The target was the head completion protein of Escherichia phage T5.

Target sequence: MQIITAEDYRLYGGLKRPELESGVEVMITAANALITSLLGMDDADAVDQLITTKPTRKKYFLSSPSATSVTKMTINDKEIDPEQYKLYSDGVILLKFNPPEGYMDVEYTQGGFNPMPEDLKLAACMLVDHWHKQDYRQARTIGGETVTFNNTKSGIPEHIRTIIEVYRRV

Starting binder sequence: SRRRVFVFPNADGRRFLVYTEEDDNGNFYIYIDYEGNGRYDYLAYIYREGDEMYLRLYDLRRQ

All structures and binding outcomes described here were predicted by computation, and none was measured.

## Candidate 1

F16L+I32S+L57Y changed three binder strand residues. F16 and I32 had touched target T29, while L57 lay against target V26 and shared a backbone hydrogen bond with T148. Predicted affinity fell. No reliable pose emerged, so lost nonpolar packing around target T29 was only a possible explanation.

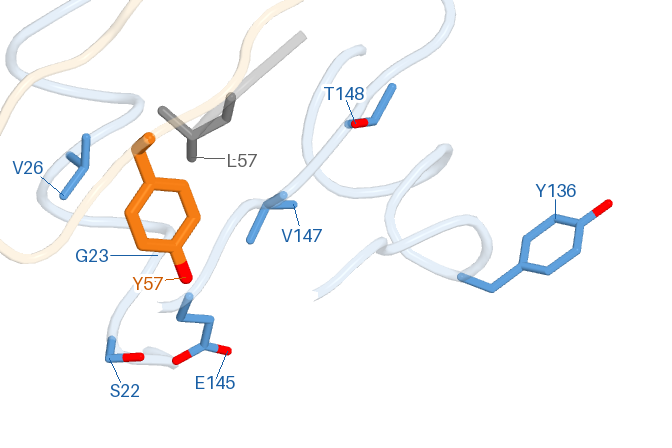
L57Y is shown near target G23, V26 and T148, with the old side chain gray, the new one orange and target residues blue. The close-ups each come from a single predicted structure, whose polar contacts are dashed; the description keeps to bonds found in a majority of the models.

## Candidate 2

I46F replaced a fourth-strand isoleucine that rested against target L34 and W131. It was predicted to impair binding, and the starting design remained the running best. The binder could not be placed with confidence; perhaps the rigid ring was too bulky for this spot.

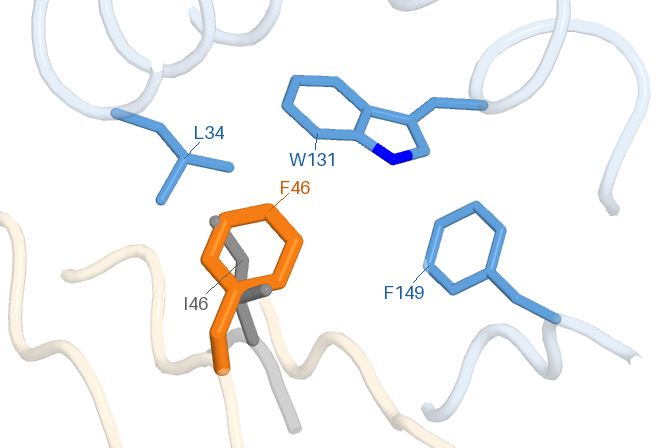
I46F is shown with target L34, W131 and F149.

## Candidate 3

In F28Y+R48F+L55I, binder F28 had touched target L34, S37 and L38, R48 had lacked a steady partner, and L55 had met target W131. The combination was predicted to boost binding greatly and became the running best.

In a shifted pose, Y28 hydrogen-bonded to target K153, F48 lay against target N150, K153, G155 and I156, and I55 reached target M27 as well as W131. Binder E22 also gained a salt bridge to target K153. A fuller hold on that target loop plausibly helped, but no single replacement could be credited.

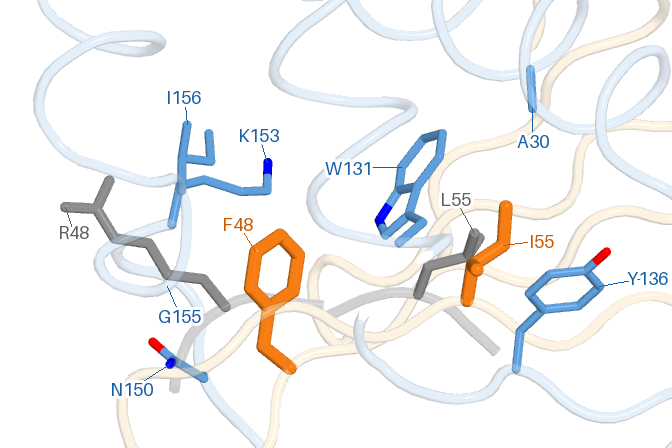
L55I and R48F are shown with target W131, K153, G155 and I156.

## Candidate 4

V7T+I55M+R56E altered V7, which had no lasting contact, and two fifth-strand residues: I55, against target M27 and W131, and R56, salt-bridged to target E145. The set was predicted to be harmful. M55 kept both partners, but E56 found none, and the pose moved, separating binder E22 and Y28 from target K153. Those losses may have contributed.

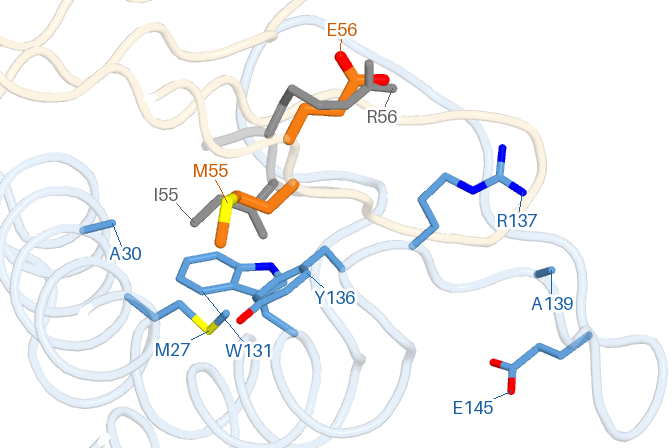
I55M and R56E appear beside target M27, W131 and E145.

## Candidate 5

R56E alone reversed the charge of the arginine paired with target E145. Predicted affinity was essentially unchanged, and the replacement was not kept. The glutamate formed a salt bridge with target R137, apparently trading one ion pair for another. By itself, then, it did not explain candidate 4.

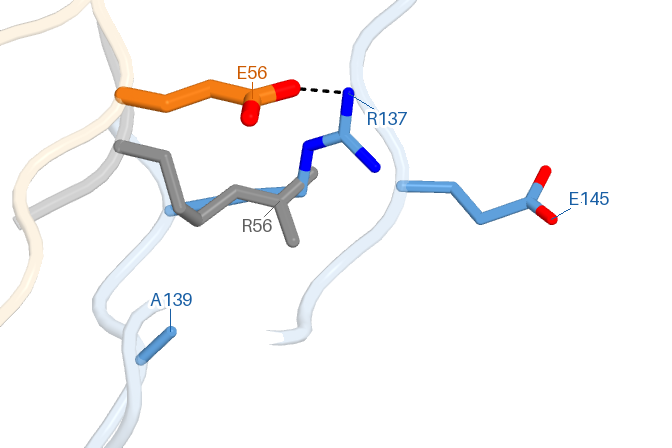
R56E is shown with target R137, A139 and E145.

## Candidate 6

Y54N removed a fifth-strand ring that leaned on target Q134. It was predicted to be harmless, though it earned no place in the running best. The pose shifted and the asparagine hydrogen-bonded to the same glutamine, suggesting that a small polar group could stand in for the ring.

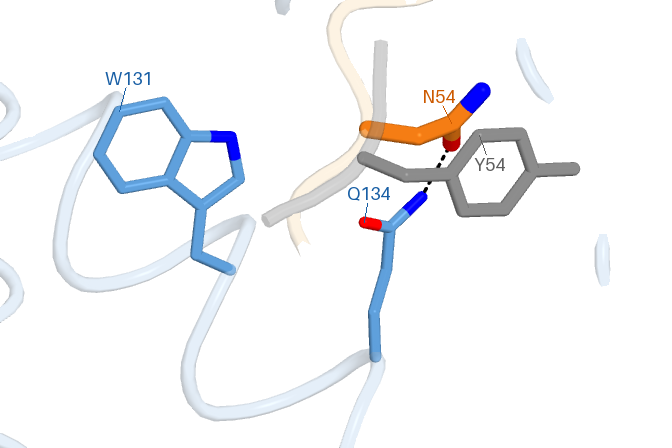
Y54N appears near target W131 and Q134.

## Candidate 7

G36R put an arginine at a binder loop position with no steady target contact. Predicted affinity rose slightly, and the replacement was carried forward. R36 found no steady partner either. Elsewhere, binder V18 gained contact with target T29 while other contacts lapsed, leaving the small gain unexplained.

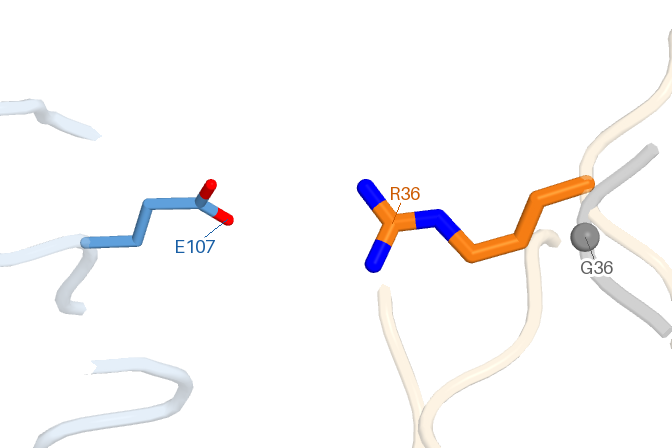
G36R is shown with target E107, the old binder overlaid on the new pose.

## Candidate 8

N25T+F48S+G50W changed two loop residues and the ring resting on target K153, G155 and I156. Binder N25 had grazed target T148 and F149, and G50 had made no steady contact. Together they were predicted to diminish binding sharply.

S48 hydrogen-bonded to the backbone of target T152, and W50 to that of target A139, but binder E22, Y28 and position 48 all lost target K153. The new bonds apparently failed to make up for the disruption, although blame could not be apportioned.

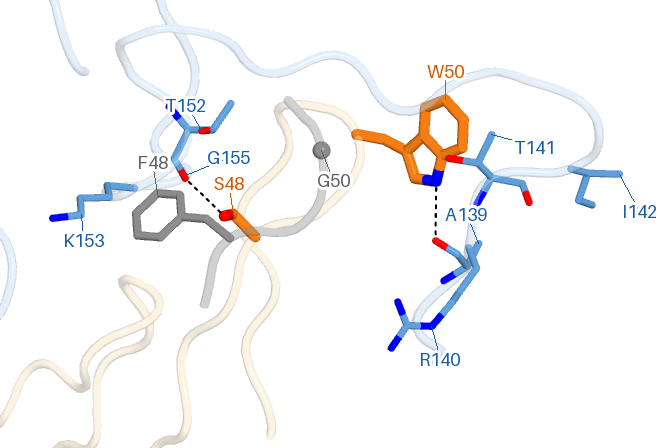
F48S and G50W are shown with target A139, R140, T152, K153 and G155.

## Candidate 9

L57I moved the branch point of a side chain touching target G23, V26 and M27. Predicted affinity held steady, and leucine stayed. I57 kept the first two partners and exchanged target M27 for Y136, so either aliphatic shape seemed to suit this patch.

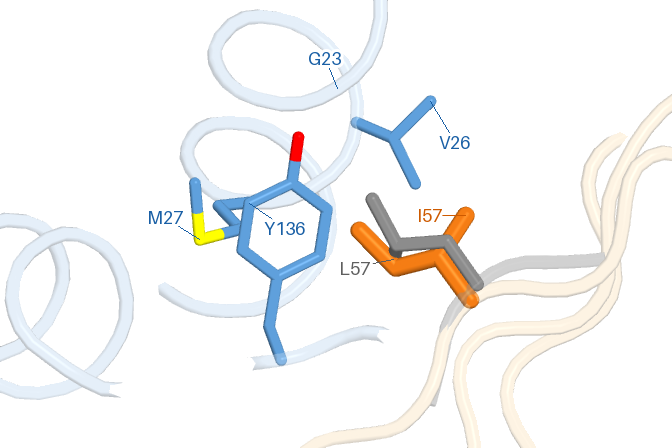
L57I appears among target G23, V26, M27 and Y136.

## Candidate 10

N25W enlarged the loop residue that brushed target T148 and F149. The predicted effect on binding was neutral, leaving the running best as it was. The tryptophan settled against target V147 and F149, which suggested that extra nonpolar contact there was worth little.

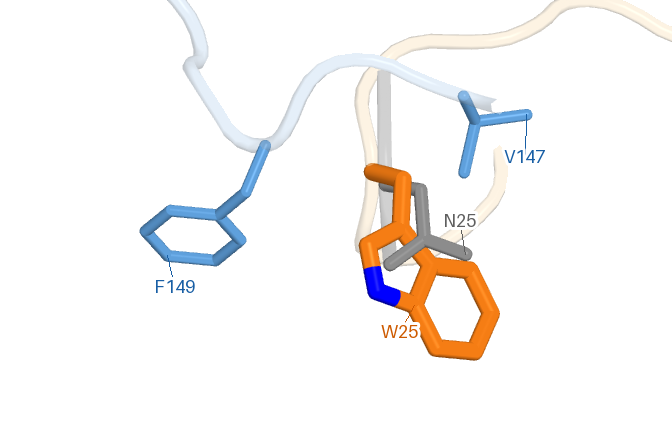
N25W is shown with target V147 and F149, the old binder overlaid on the new pose.

## Candidate 11

In T20I+I55L+L57I, binder T20 had only skimmed target A33 and S37, I55 had met target M27 and W131, and L57 had met target G23, V26 and M27. The trio was predicted to be harmless but was not adopted. I20 sat more fully against the same partners, L55 kept its own, and I57 formed backbone hydrogen bonds with target R137 and A139. Since leucine seemed adequate at 55, L55I was probably not the main source of candidate 3's gain.

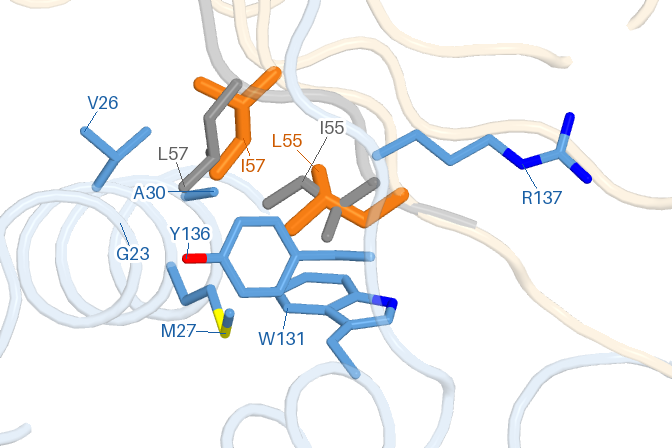
L57I and I55L are shown with target V26, M27, W131 and R137.

## Candidate 12

F6W+F8T+E52S changed two first-strand rings: F6 had touched target A33 and T36, and F8 had spanned target M1, Q2, T29, N32 and A33. Binder E52 had made only glancing contact with target H130, Q134 and G155. Predicted affinity fell. W6 gained contacts, including a hydrogen bond to the backbone of target D42, but T8 retained only target Q2. Losing the broad nonpolar cover of F8 was a plausible cause, though it was not isolated.

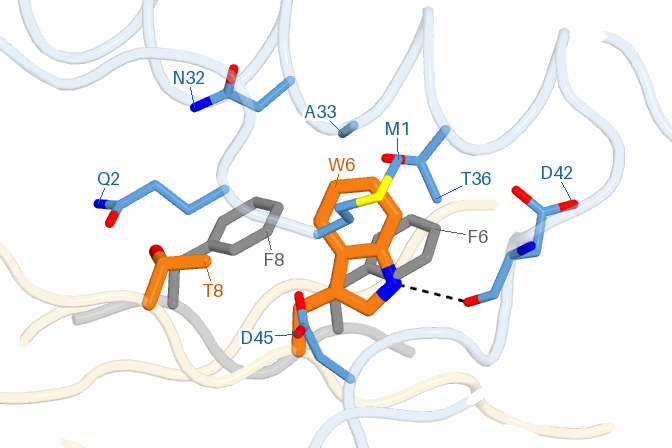
F6W and F8T appear with target M1, Q2, A33, T36 and D42.

## Candidate 13

P9N+F48A replaced a proline beside target Q2 and the ring on target K153, G155 and I156. Predicted binding hardly changed, and neither was kept. N9 made a backbone hydrogen bond to target Q2, while A48 merely brushed the target loop around N150. Unless N9 compensated, the ring was dispensable, so its removal was an insufficient explanation for candidate 8.

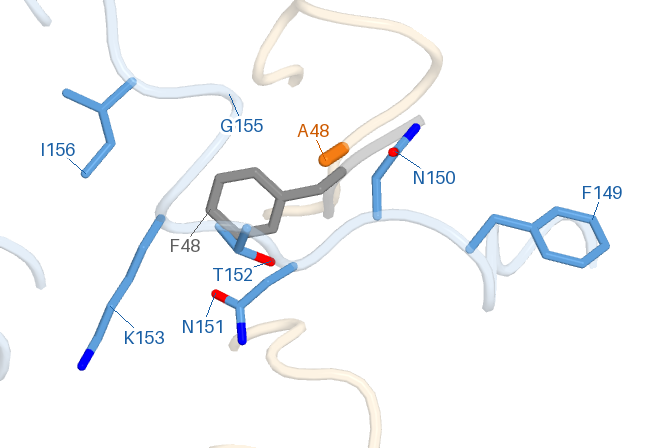
F48A is shown with target N150, T152, K153 and I156.

## Candidate 14

R15W+E22Y+Y47D altered R15, which touched target T71; E22, salt-bridged to target K153; and Y47, which had no regular partner. The combination was predicted to impair binding. The pose shifted, with W15 against target E79 and P82 and Y22 hydrogen-bonded to target S37. The lost salt bridge may have mattered, or aspartate, a poor strand former, may have unsettled the binder's sheet.

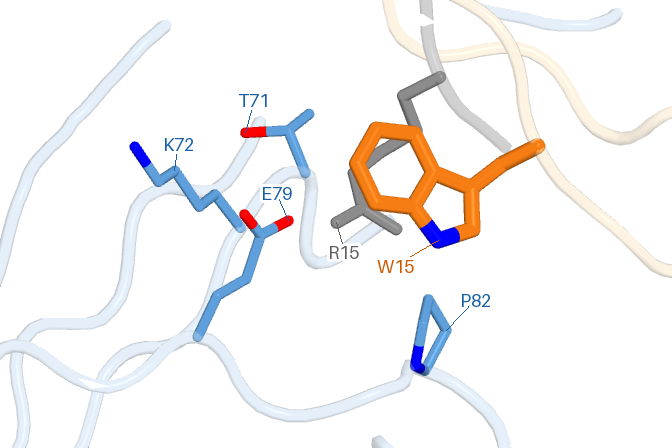
R15W appears near target T71, E79 and P82.

## Candidate 15

N25D+L57I changed the asparagine grazing target T148 and F149 and the leucine on target G23, V26 and M27. Predicted affinity neither rose nor fell appreciably, and the running best stood. D25 remained marginal to the interface and I57 kept the leucine's partners, consistent with tolerance at both positions.

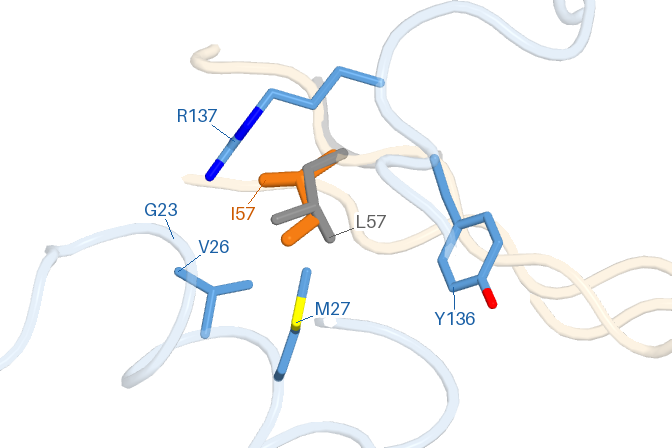
L57I is shown with target G23, V26, M27 and Y136.

## Candidate 16

Y28L+I30Y acted on the third strand, where Y28 had touched target L34 and K153, and I30 target A30 and A33. The pair was predicted to be harmless and was not carried forward. L28 scarcely reached target L34, but Y30 now covered it, so one ring may have compensated for the other.

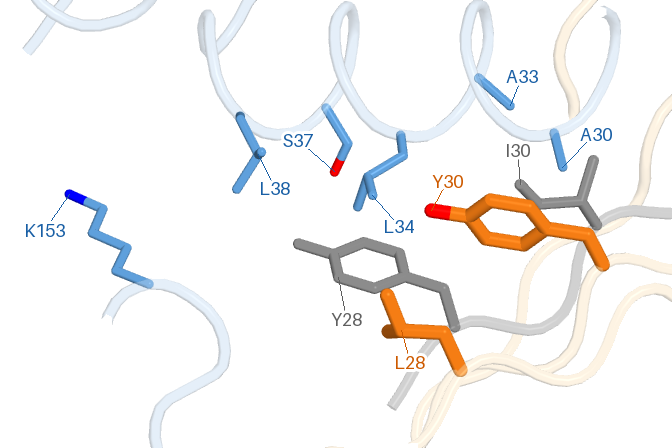
I30Y and Y28L appear with target A30, A33, L34 and K153.

## Candidate 17

T20L+A44V enlarged two small strand residues. T20 had only just reached target A33 and S37, and A44 target V26 and A30. The pair was predicted to improve binding and became the running best.

L20 now rested against target A33 and S37, and V44 against target A30. The backbones of binder I55 and L57 also gained hydrogen bonds to target Q134 and Y136, respectively. Larger nonpolar side chains probably filled space above the target's small helical alanines, though neither replacement was tested alone.

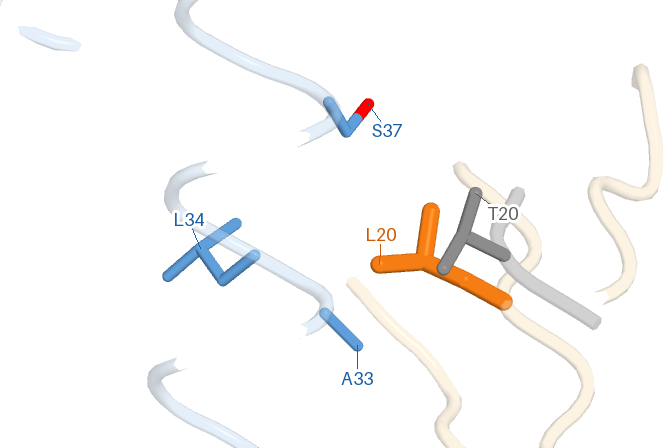
T20L is shown with target A33, L34 and S37.

## Candidate 18

I55H replaced the isoleucine that touched target M27 and W131 and hydrogen-bonded through its backbone to Q134. This was predicted to diminish binding. H55 kept both packing partners and added target Y136, but the bond to Q134 disappeared, as did binder L57's hold on Y136. A polar ring likely suited this hydrophobic site poorly and disturbed the neighbouring backbone pairing.

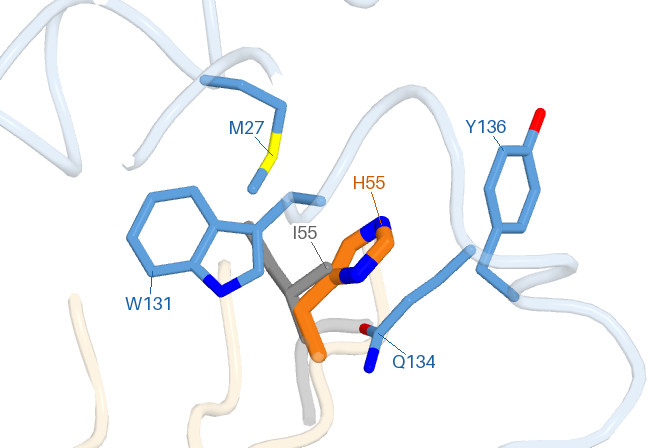
I55H appears among target M27, W131, Q134 and Y136.

## Candidate 19

F8L+F16M+I55M exchanged three hydrophobic residues. F8 had spanned target M1, Q2, T29, N32 and A33, F16 had touched target T29, and I55 target M27 and W131. Predicted affinity stayed about level, and the set was not kept. L8 retained target M1 and Q2, M16 retained target T29, and M55 preserved its packing and its backbone bond to target Q134. Nonpolar character seemed to matter more than exact shape.

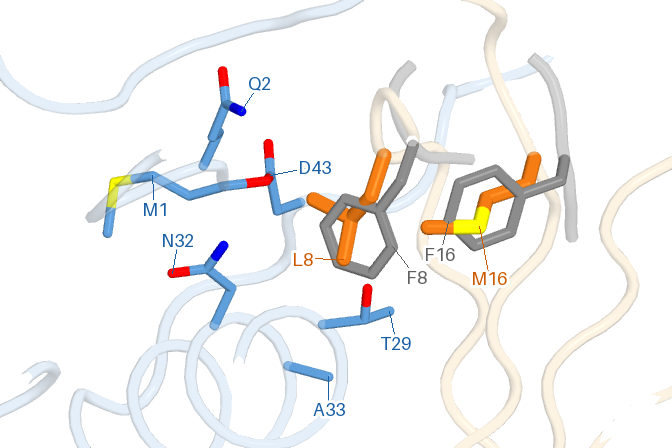
F8L and F16M are shown with target M1, Q2 and T29.

## The overall best design

Candidate 17 was the best overall, carrying T20L+F28Y+G36R+A44V+R48F+L55I. It was predicted to bind far better than the starting design, and its interface was modelled with confidence.

Final sequence: SRRRVFVFPNADGRRFLVYLEEDDNGNYYIYIDYERNGRYDYLVYIYFEGDEMYIRLYDLRRQ

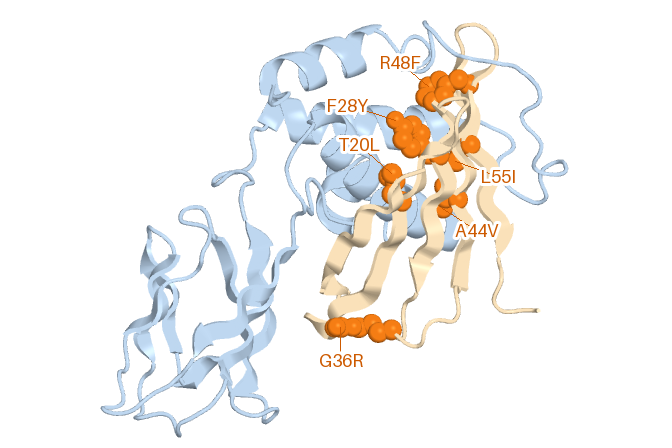
The whole final complex is shown with the target pale blue, the binder pale orange and side chains that differ from the start as orange spheres.

## What the predictions favored

The predictions favored a nonpolar sheet face over the target helix spanning V26 to S37, supplied by binder F6, F8, F16, L20, Y28, I30, I32, Y42 and V44. Leucine at 20 and valine at 44 helped as a pair opposite the target's alanines. Beside this patch, binder I46, M53 and I55 covered target W131, and the fifth strand made backbone hydrogen bonds to the target. Position 55 accepted isoleucine or, in some combinations, leucine or methionine, while 57 accepted leucine or isoleucine.

The largest predicted gain came as binder E22, Y28 and F48 engaged the target loop around K153 with an acid and two rings, although each ring could be replaced in a paired change without clear cost. Positions 25, 54 and 56 tolerated quite different chemistry.

The predictions argued against phenylalanine at 46 and histidine at 55. With less certainty, because the replacements came in groups, they also disfavored small polar residues at 8 and 32 and the set R15W+E22Y+Y47D. The combination most strongly disfavored was N25T+F48S+G50W.